# Mutations at the interface of a minibinder and a phage protein

Target, a phage protein: MSYDLEILAKIESGDYICIAEPRYSSPTYNLGKMFRVAMDWDFDQGTIYNVADIFENIKRGITELERQPEKYVQYEPANKWGTINDALYVLRSLRDCILEQDIDTKYLYMRW

Starting minibinder: MTREEKYQKMMQKFLAKLYKKGREKGVGSSEKFLKAIKRFERNYKRLVKKYGGGDIETVEKDLKQLFEIFLRIVAKMQ

Structure prediction before any mutation:
Amino acid sequence: MSYDLEILAKIESGDYICIAEPRYSSPTYNLGKMFRVAMDWDFDQGTIYNVADIFENIKRGITELERQPEKYVQYEPANKWGTINDALYVLRSLRDCILEQDIDTKYLYMRW
Amino acid sequence: MTREEKYQKMMQKFLAKLYKKGREKGVGSSEKFLKAIKRFERNYKRLVKKYGGGDIETVEKDLKQLFEIFLRIVAKMQ
């Protein structure tokens, strides 16, 4: 099973519509703990988050995986489906997708 | 005509405008454009399925807002 990362916009009725997906939008659930620890963000799958609230967490995850990869080897899944590099590429593509929207992050939403 | 026929005709009119904008931008065959079109259609159909039986003026406003968001997305494509 895998996540399904989406970038969302809120419409006036209060609903959310998907406006983009990161290039690497479907990481394996096996990477879930690595993401949460690296980002210091215990996200819930399916919950919609305002990007302004968690963009710093996304950037933290990238920095952690770039600069201290050895710390995260323990979170690689036992079946070896999912690596630190996979997680890093996912977080970088998420950041890049957010920035590409060219909209203040307080108006952007996302879910896992 | 029925509500469902109206929503379908509105979607086709919005799609025609999005394709026209894509041609004007020179991106009408790009993967990025075609993915945006699929995403627009998916959003549109979901909103109609979820809200289409409710207040028609409110639903049409949501569908127009969806179109305007995607028109802006296409207009920014390189």
């Amino acid at each position: 099973m895998s996540y399904d990362l989406e970038i969302l916009a809120k419409i006036e009725s209060g609903d959310y519509i998907c406006i983009a997906e990161p290039r690497y939008s479907s990481p394996t659930y096996n990477l879930g703990k690595m993401f949460r620890v690296a980002m210091d963000w215990d996200f819930d799958q399916g919950t919609i988050y305002n990007v302004a609230d968690i963009f710093e967490n996304i950037k933290r995850g990238i920095t952690e995986l770039e600069r201290q990869p050895e710390k995260y080897v323990q979170y690689e899944p036992a079946n070896k489906w999912g690596t630190i590099n996979d997680a890093l590429y996912v977080l970088r593509s998420l950041r890049d997708c957010i920035l590409e929207q060219d909209i203040d992050t307080k108006y952007l939403y996302m879910r896992w | 005509m029925t509500r469902e026929e109206k929503y379908q005709k509105m979607m086709q009119k919005f799609l025609a405008k999005l394709y026209k904008k894509g041609r004007e931008k020179g991106v009408g065959s790009s993967e990025k454009f075609l993915k945006a079109i699929k995403r627009f259609e998916r959003n549109y159909k979901r909103l109609v399925k979820k809200y289409g039986g409710g207040d028609i003026e409110t639903v049409e406003k949501d569908l127009k807002q969806l179109f305007e968001i995607f028109l802006r997305i296409v207009a920014k494509m390189q």

All structures and outcomes below were computed, and none was confirmed by experiment.

## Helices 2 and 3 along the target's strands

The first trial changed binder Arg39 to Tyr, Tyr51 to His and Lys76 to Arg, and was predicted to fall far below the starting design, the initial incumbent. On helix 2, Arg39 had lain along target Cys18 to Glu21, hydrogen-bonding to the Ile19 backbone and forming a salt bridge with Glu21. Tyrosine kept only the packing on Ala20 and Glu21. Binder positions 46 and 76 also lost salt bridges, so no single mutation could be blamed.

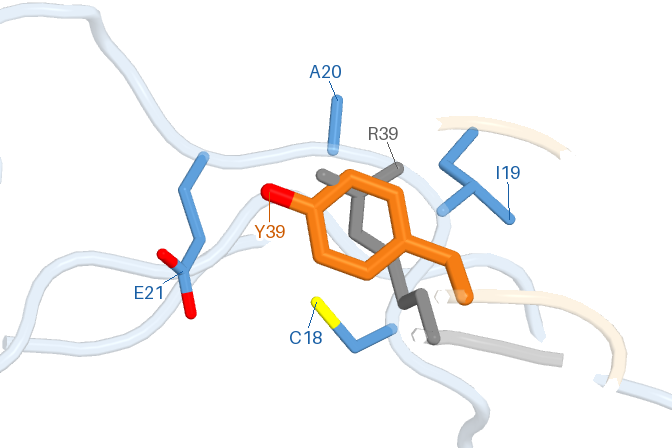
Arg39 to Tyr beside target Cys18 to Glu21, with the old side chain gray, the new one orange and target residues blue. Throughout, dashed lines are the polar contacts of just the one model drawn; only those that persist from model to model count as bonds in the text.

All told, the Leu47 to Ala variant was predicted to bind far more weakly. This helix 2 leucine had rested against target Ile11, and with alanine the binder could not be placed reliably. A methyl group was probably too small to fill the hydrophobic space.

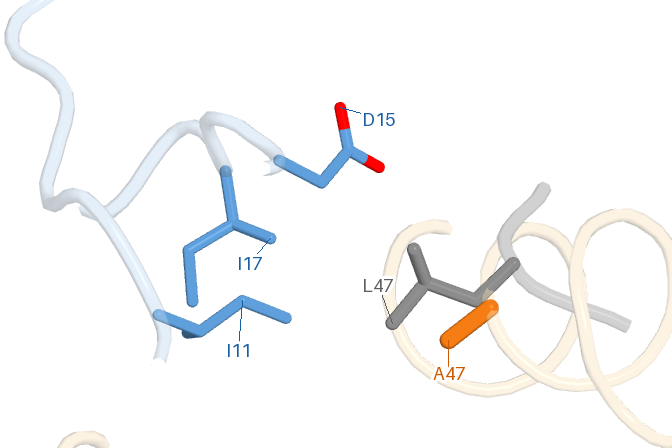
Leu47 to Ala near target Ile11, Asp15 and Ile17.

With Arg39 to Tyr, Tyr51 to His and Gln65 to Glu in the binder, the complex was expected to form less readily. Tyr39 packed on target Ile19 to Glu21 without arginine's polar bonds, and Glu65, on helix 3, brought a negative charge near target Glu12. Binder Asp62 also sat close to target Asp15, which lost its salt bridge to binder Arg46. Repulsion between acids may have contributed.

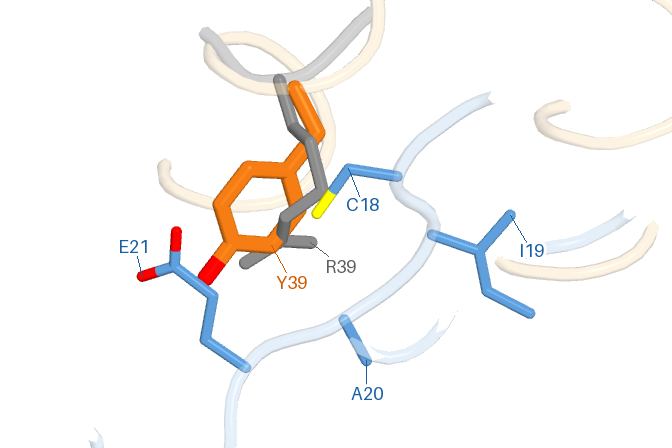
Arg39 to Tyr against target Cys18, Ile19, Ala20 and Glu21.

After Lys50 to His, the binder showed a large loss in predicted affinity. The helix 2 lysine had only grazed target Asp15, and histidine made no lasting contact. Binder Arg39 also lost its hold on target Glu21. Removing a positive charge near an acid may have mattered, but the local contacts hardly explained so large an effect.

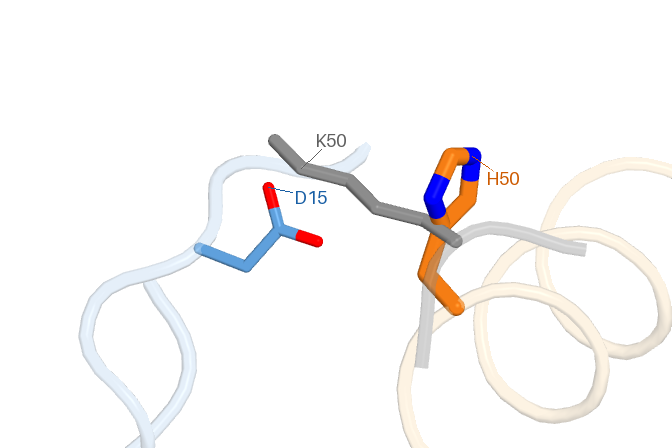
Lys50 to His near target Asp15.

Versus the incumbent, a binder with Ile69 to Phe was modelled to bind worse. The ring kept this helix 3 position against target Ile17 and also reached Ala9. Added contact brought no benefit, perhaps because the ring fitted poorly.

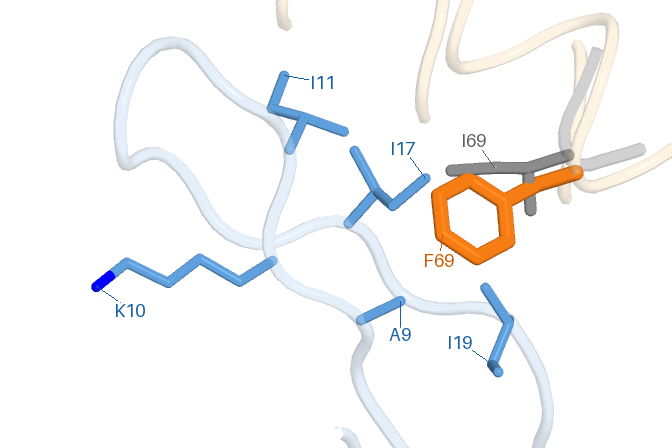
Ile69 to Phe among target Ala9, Ile11, Ile17 and Ile19.

Predicted binding was essentially preserved when binder Lys76 was changed to Arg. Both side chains formed a salt bridge from the end of helix 3 to target Asp102, suggesting that either cation served. The mutation was not kept.

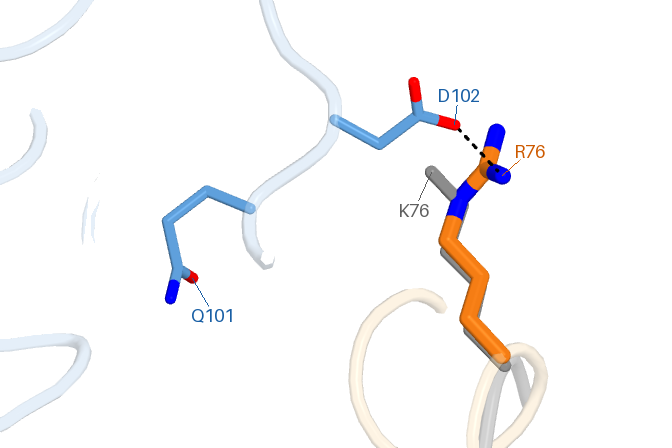
Lys76 to Arg beside target Gln101 and Asp102.

Changing binder Asn43 to Lys gave a variant computed to underperform the incumbent severely. From helix 2, asparagine had packed on target Ile17 and hydrogen-bonded to the Cys18 backbone. Lysine yielded no dependable complex, plausibly because a long, charged chain could not replace a compact amide against the strand.

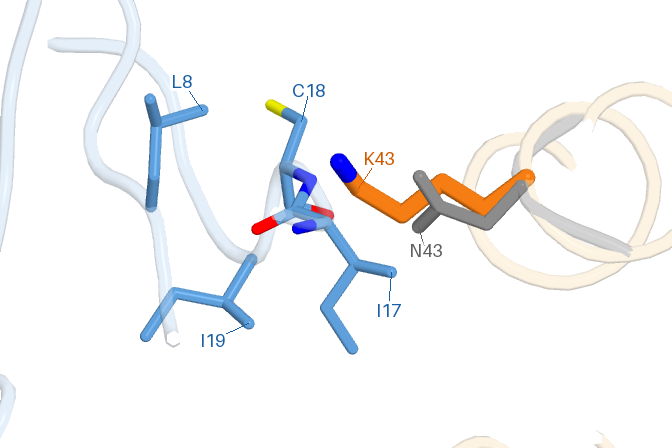
Asn43 to Lys, laid onto the earlier design's pose, near target Leu8, Ile17, Cys18 and Ile19.

Overall, the Tyr51 to His variant was predicted to bind much like the incumbent, which stayed in place. On helix 2, histidine reproduced tyrosine's packing and hydrogen bond with target Asp15, so either polar ring seemed adequate. That aspartate lost its salt bridge to binder Arg46 and lay near binder Asp62, without evident net cost.

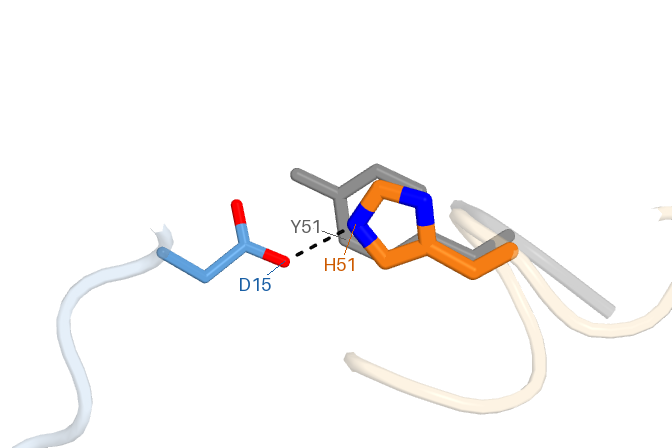
Tyr51 to His beside target Asp15.

With Lys32 to Arg, Leu47 to Val and Phe70 to Asn in the binder, the complex was expected to form far less readily. The original residues had contacted target Glu100, Ile11 and Ile19, respectively, and the variant had no trustworthy placement. Shrinking one hydrophobic residue and making another polar were plausible causes, though neither was isolated.

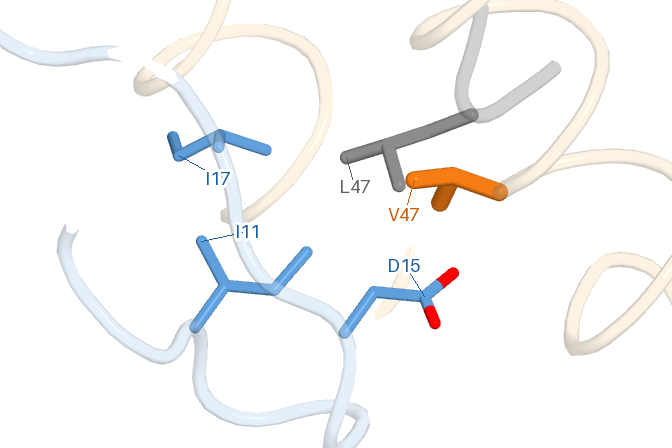
Leu47 to Val near target Ile11, Asp15 and Ile17.

After Ile69 to Val, the binder's predicted affinity was about level with the incumbent's. Valine still met target Ile17, suggesting that a smaller branched side chain sufficed, but it was not adopted.

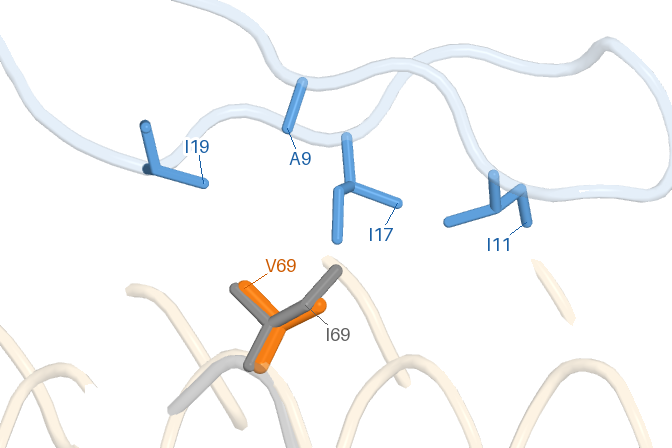
Ile69 to Val among target Ala9, Ile11, Ile17 and Ile19.

Against the incumbent, a binder with Ala36 to Gln, Ile73 to Arg and Lys76 to Arg was modelled to bind far worse. Gln36 merely brushed target Ile19, and Arg76 kept the bridge to target Asp102. Arg73 retained packing on Ile19 and added hydrogen bonds to its backbone and to target Gln101. Placing a charge on a hydrophobic patch may have outweighed those bonds, although Arg73 was never tested alone.

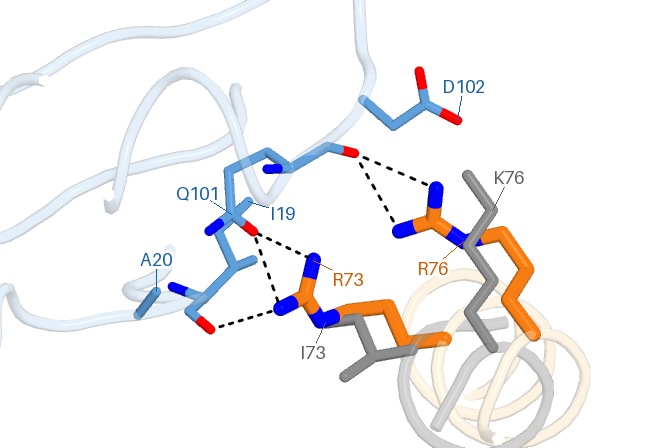
Lys76 to Arg and Ile73 to Arg near target Ile19, Ala20, Gln101 and Asp102.

## Around the target's Glu12–Ser13 loop and Glu21

Predicted binding was improved when binder Asp62 was changed to Ile, and this variant became the incumbent. The helix 3 aspartate had packed on target Ile11 and hydrogen-bonded to Ser13, whereas isoleucine simply packed on Ser13. Removing a negative charge near the target's Glu12 and Asp15 may have been worth more than the hydrogen bond.

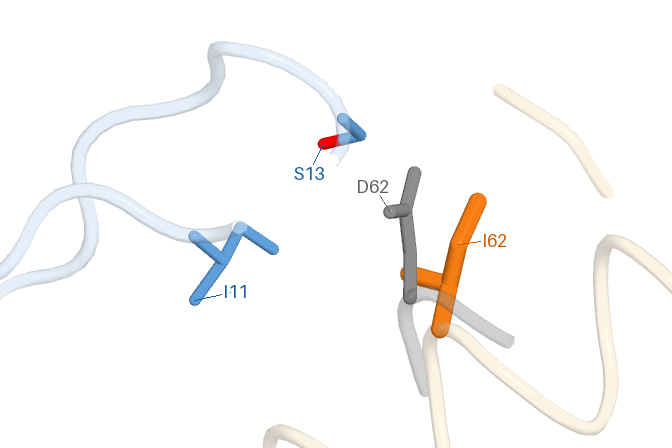
Asp62 to Ile beside target Ile11 and Ser13.

The set of Arg39 to Asp, Arg46 to Lys and Lys61 to Met was computed to leave the binder far behind the new incumbent. No reliable arrangement emerged. The old residues had bonded to target Glu21, the Tyr16 backbone and Glu12, respectively. Losing two cations and placing an acid near Glu21 probably suited this acidic surface poorly.

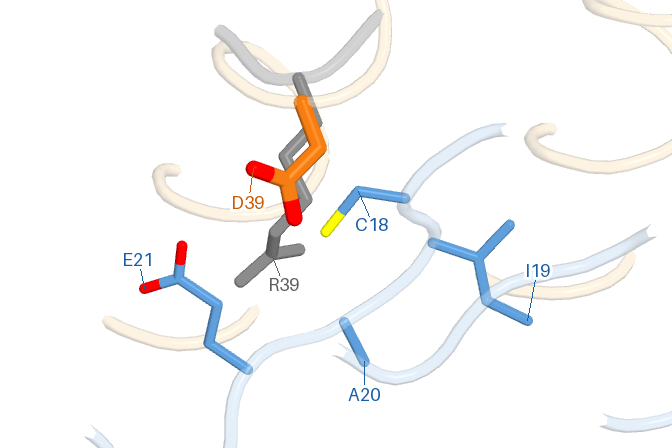
Arg39 to Asp near target Cys18 to Glu21.

On balance, the Gln65 to Glu variant was predicted to bind about as strongly as the incumbent, and was not retained. Glutamate kept the packing on target Ile11 and Glu12 and the hydrogen bond to the Glu12 backbone, which apparently mattered more than the neighbouring like charge.

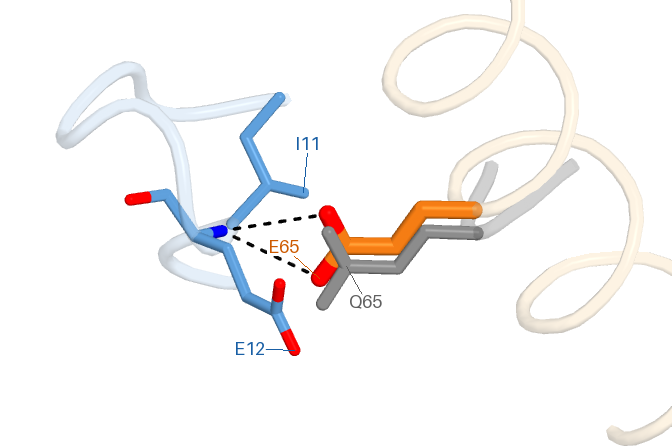
Gln65 to Glu beside target Ile11 and Glu12.

With binder Arg39 changed to Tyr alone, the complex was expected to form less readily. Tyrosine touched target Cys18 and hydrogen-bonded to Glu21, but gave up Ile19 and Ala20. Glu21 also lost its salt bridges to binder positions 39 and 42, a likely source of the decline.

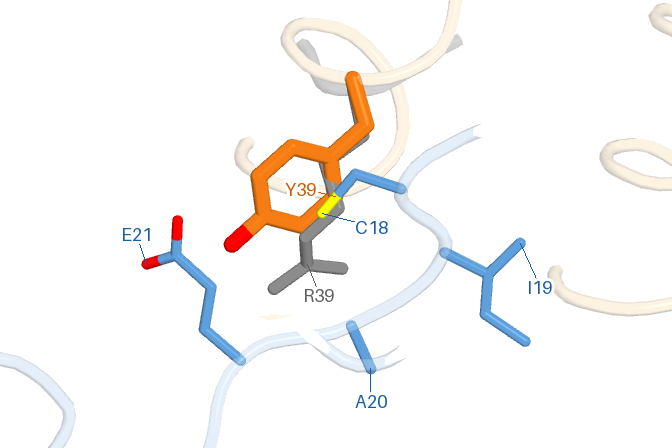
Arg39 to Tyr alongside target Cys18 to Glu21.

After Gln65 to Met, the binder showed a steep drop in predicted affinity. Methionine still lay against target Ile11 and Glu12 but lacked the hydrogen bond to the Glu12 backbone. Since glutamate had kept that bond and been tolerated, the bond appeared to be what this position needed.

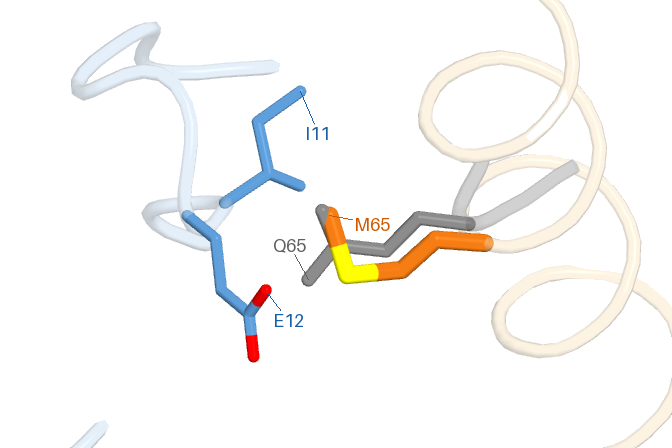
Gln65 to Met beside target Ile11 and Glu12.

## The target's Asp102 region and strand face

Versus the incumbent, a binder with Arg72 to Asn was modelled to bind about equally well, and was not carried forward. The helix 3 arginine had touched target Ile103 and hydrogen-bonded to the Asp102 backbone. Asparagine made no persistent contact, and binder Lys76 lost its bridge to Asp102, suggesting that this edge contributed little.

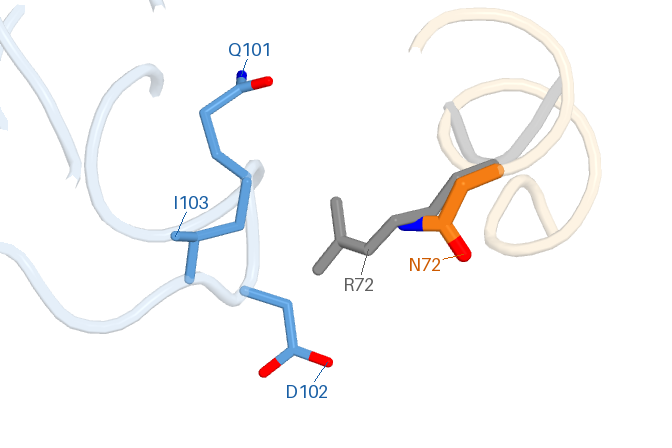
Arg72 to Asn near target Gln101, Asp102 and Ile103.

Predicted binding under Ile69 to Phe, now in the Ile62 binder, was greatly impaired. Isoleucine had only skimmed target Ile11, Ile17 and Ile19, while phenylalanine pressed on Ala9, Ile17 and Ile19. Binder Leu47, Arg72 and Lys76 each lost a contact, as though the ring had shifted the helices.

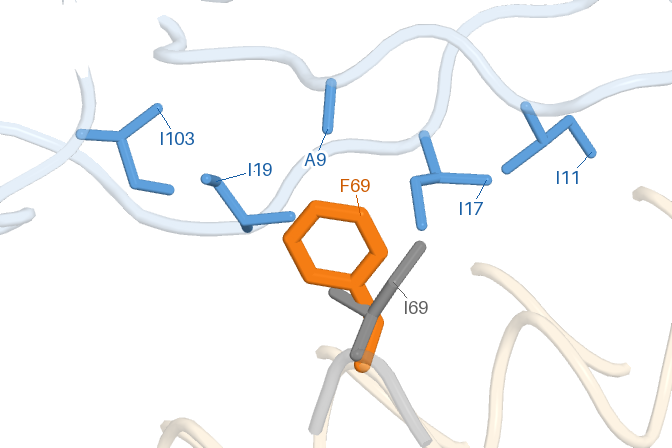
Ile69 to Phe among target Ala9, Ile11, Ile17, Ile19 and Ile103.

The set of Arg39 to Tyr, Tyr51 to His and Gln65 to Glu, applied to the Ile62 binder, was predicted to outperform the incumbent and replaced it. Tyr39 covered target Cys18 to Glu21 and hydrogen-bonded to the Glu21 backbone, while His51 and Glu65 kept their predecessors' hydrogen bonds. Binder Lys38 and Arg42 gained salt bridges to target Glu21 and Glu6, although some packing elsewhere was lost. The same mutations had fared worse alongside Asp62, so removing that acid may have made the combination favorable. No one mutation could be credited.

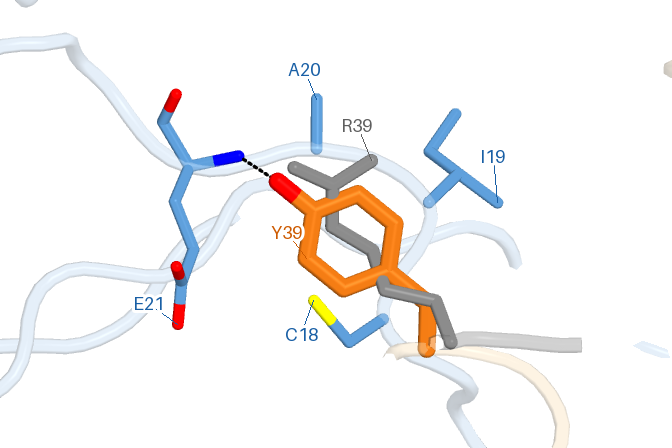
Arg39 to Tyr with target Cys18, Ile19, Ala20 and Glu21.

## The interface as a whole

The best design carried Arg39 to Tyr, Tyr51 to His, Asp62 to Ile and Gln65 to Glu, and was predicted to bind better than the starting design.

Final minibinder: MTREEKYQKMMQKFLAKLYKKGREKGVGSSEKFLKAIKYFERNYKRLVKKHGGGDIETVEKILKELFEIFLRIVAKMQ

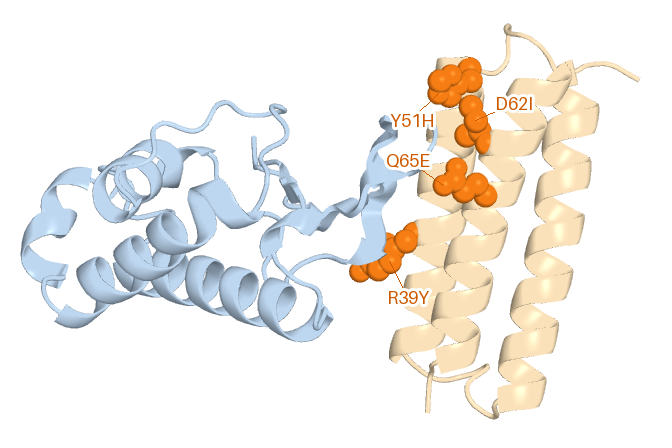
The final complex, with the target pale blue, the binder pale orange and side chains that differ from the start as orange spheres.

The predictions favored a binder that hydrogen-bonded to exposed target backbone, through Asn43 at target Cys18 and Gln or Glu at position 65 at target Glu12. Around these bonds they favored hydrophobic side chains of fitting size: Leu47, Ile rather than Asp at 62, and Ile or Val at 69, which joined binder Leu66 against target Ile17. Binder position 51 accepted Tyr or His opposite target Asp15. Position 39 favored broad coverage of target Cys18 to Glu21, supplied by Arg or, only in the final combination, by Tyr. Binder Lys38, Arg42, Arg46 and Lys50 met the target's acids in the final complex, while contacts near target Asp102 appeared dispensable.

The predictions argued against shrinking binder Leu47, placing Phe at 69, replacing Lys50 with His, or giving up the backbone hydrogen bonds at 43 and 65. Less certainly, because they were tried only in combinations, Asp at 39 and polar replacements for Phe70 and Ile73 were also disfavored.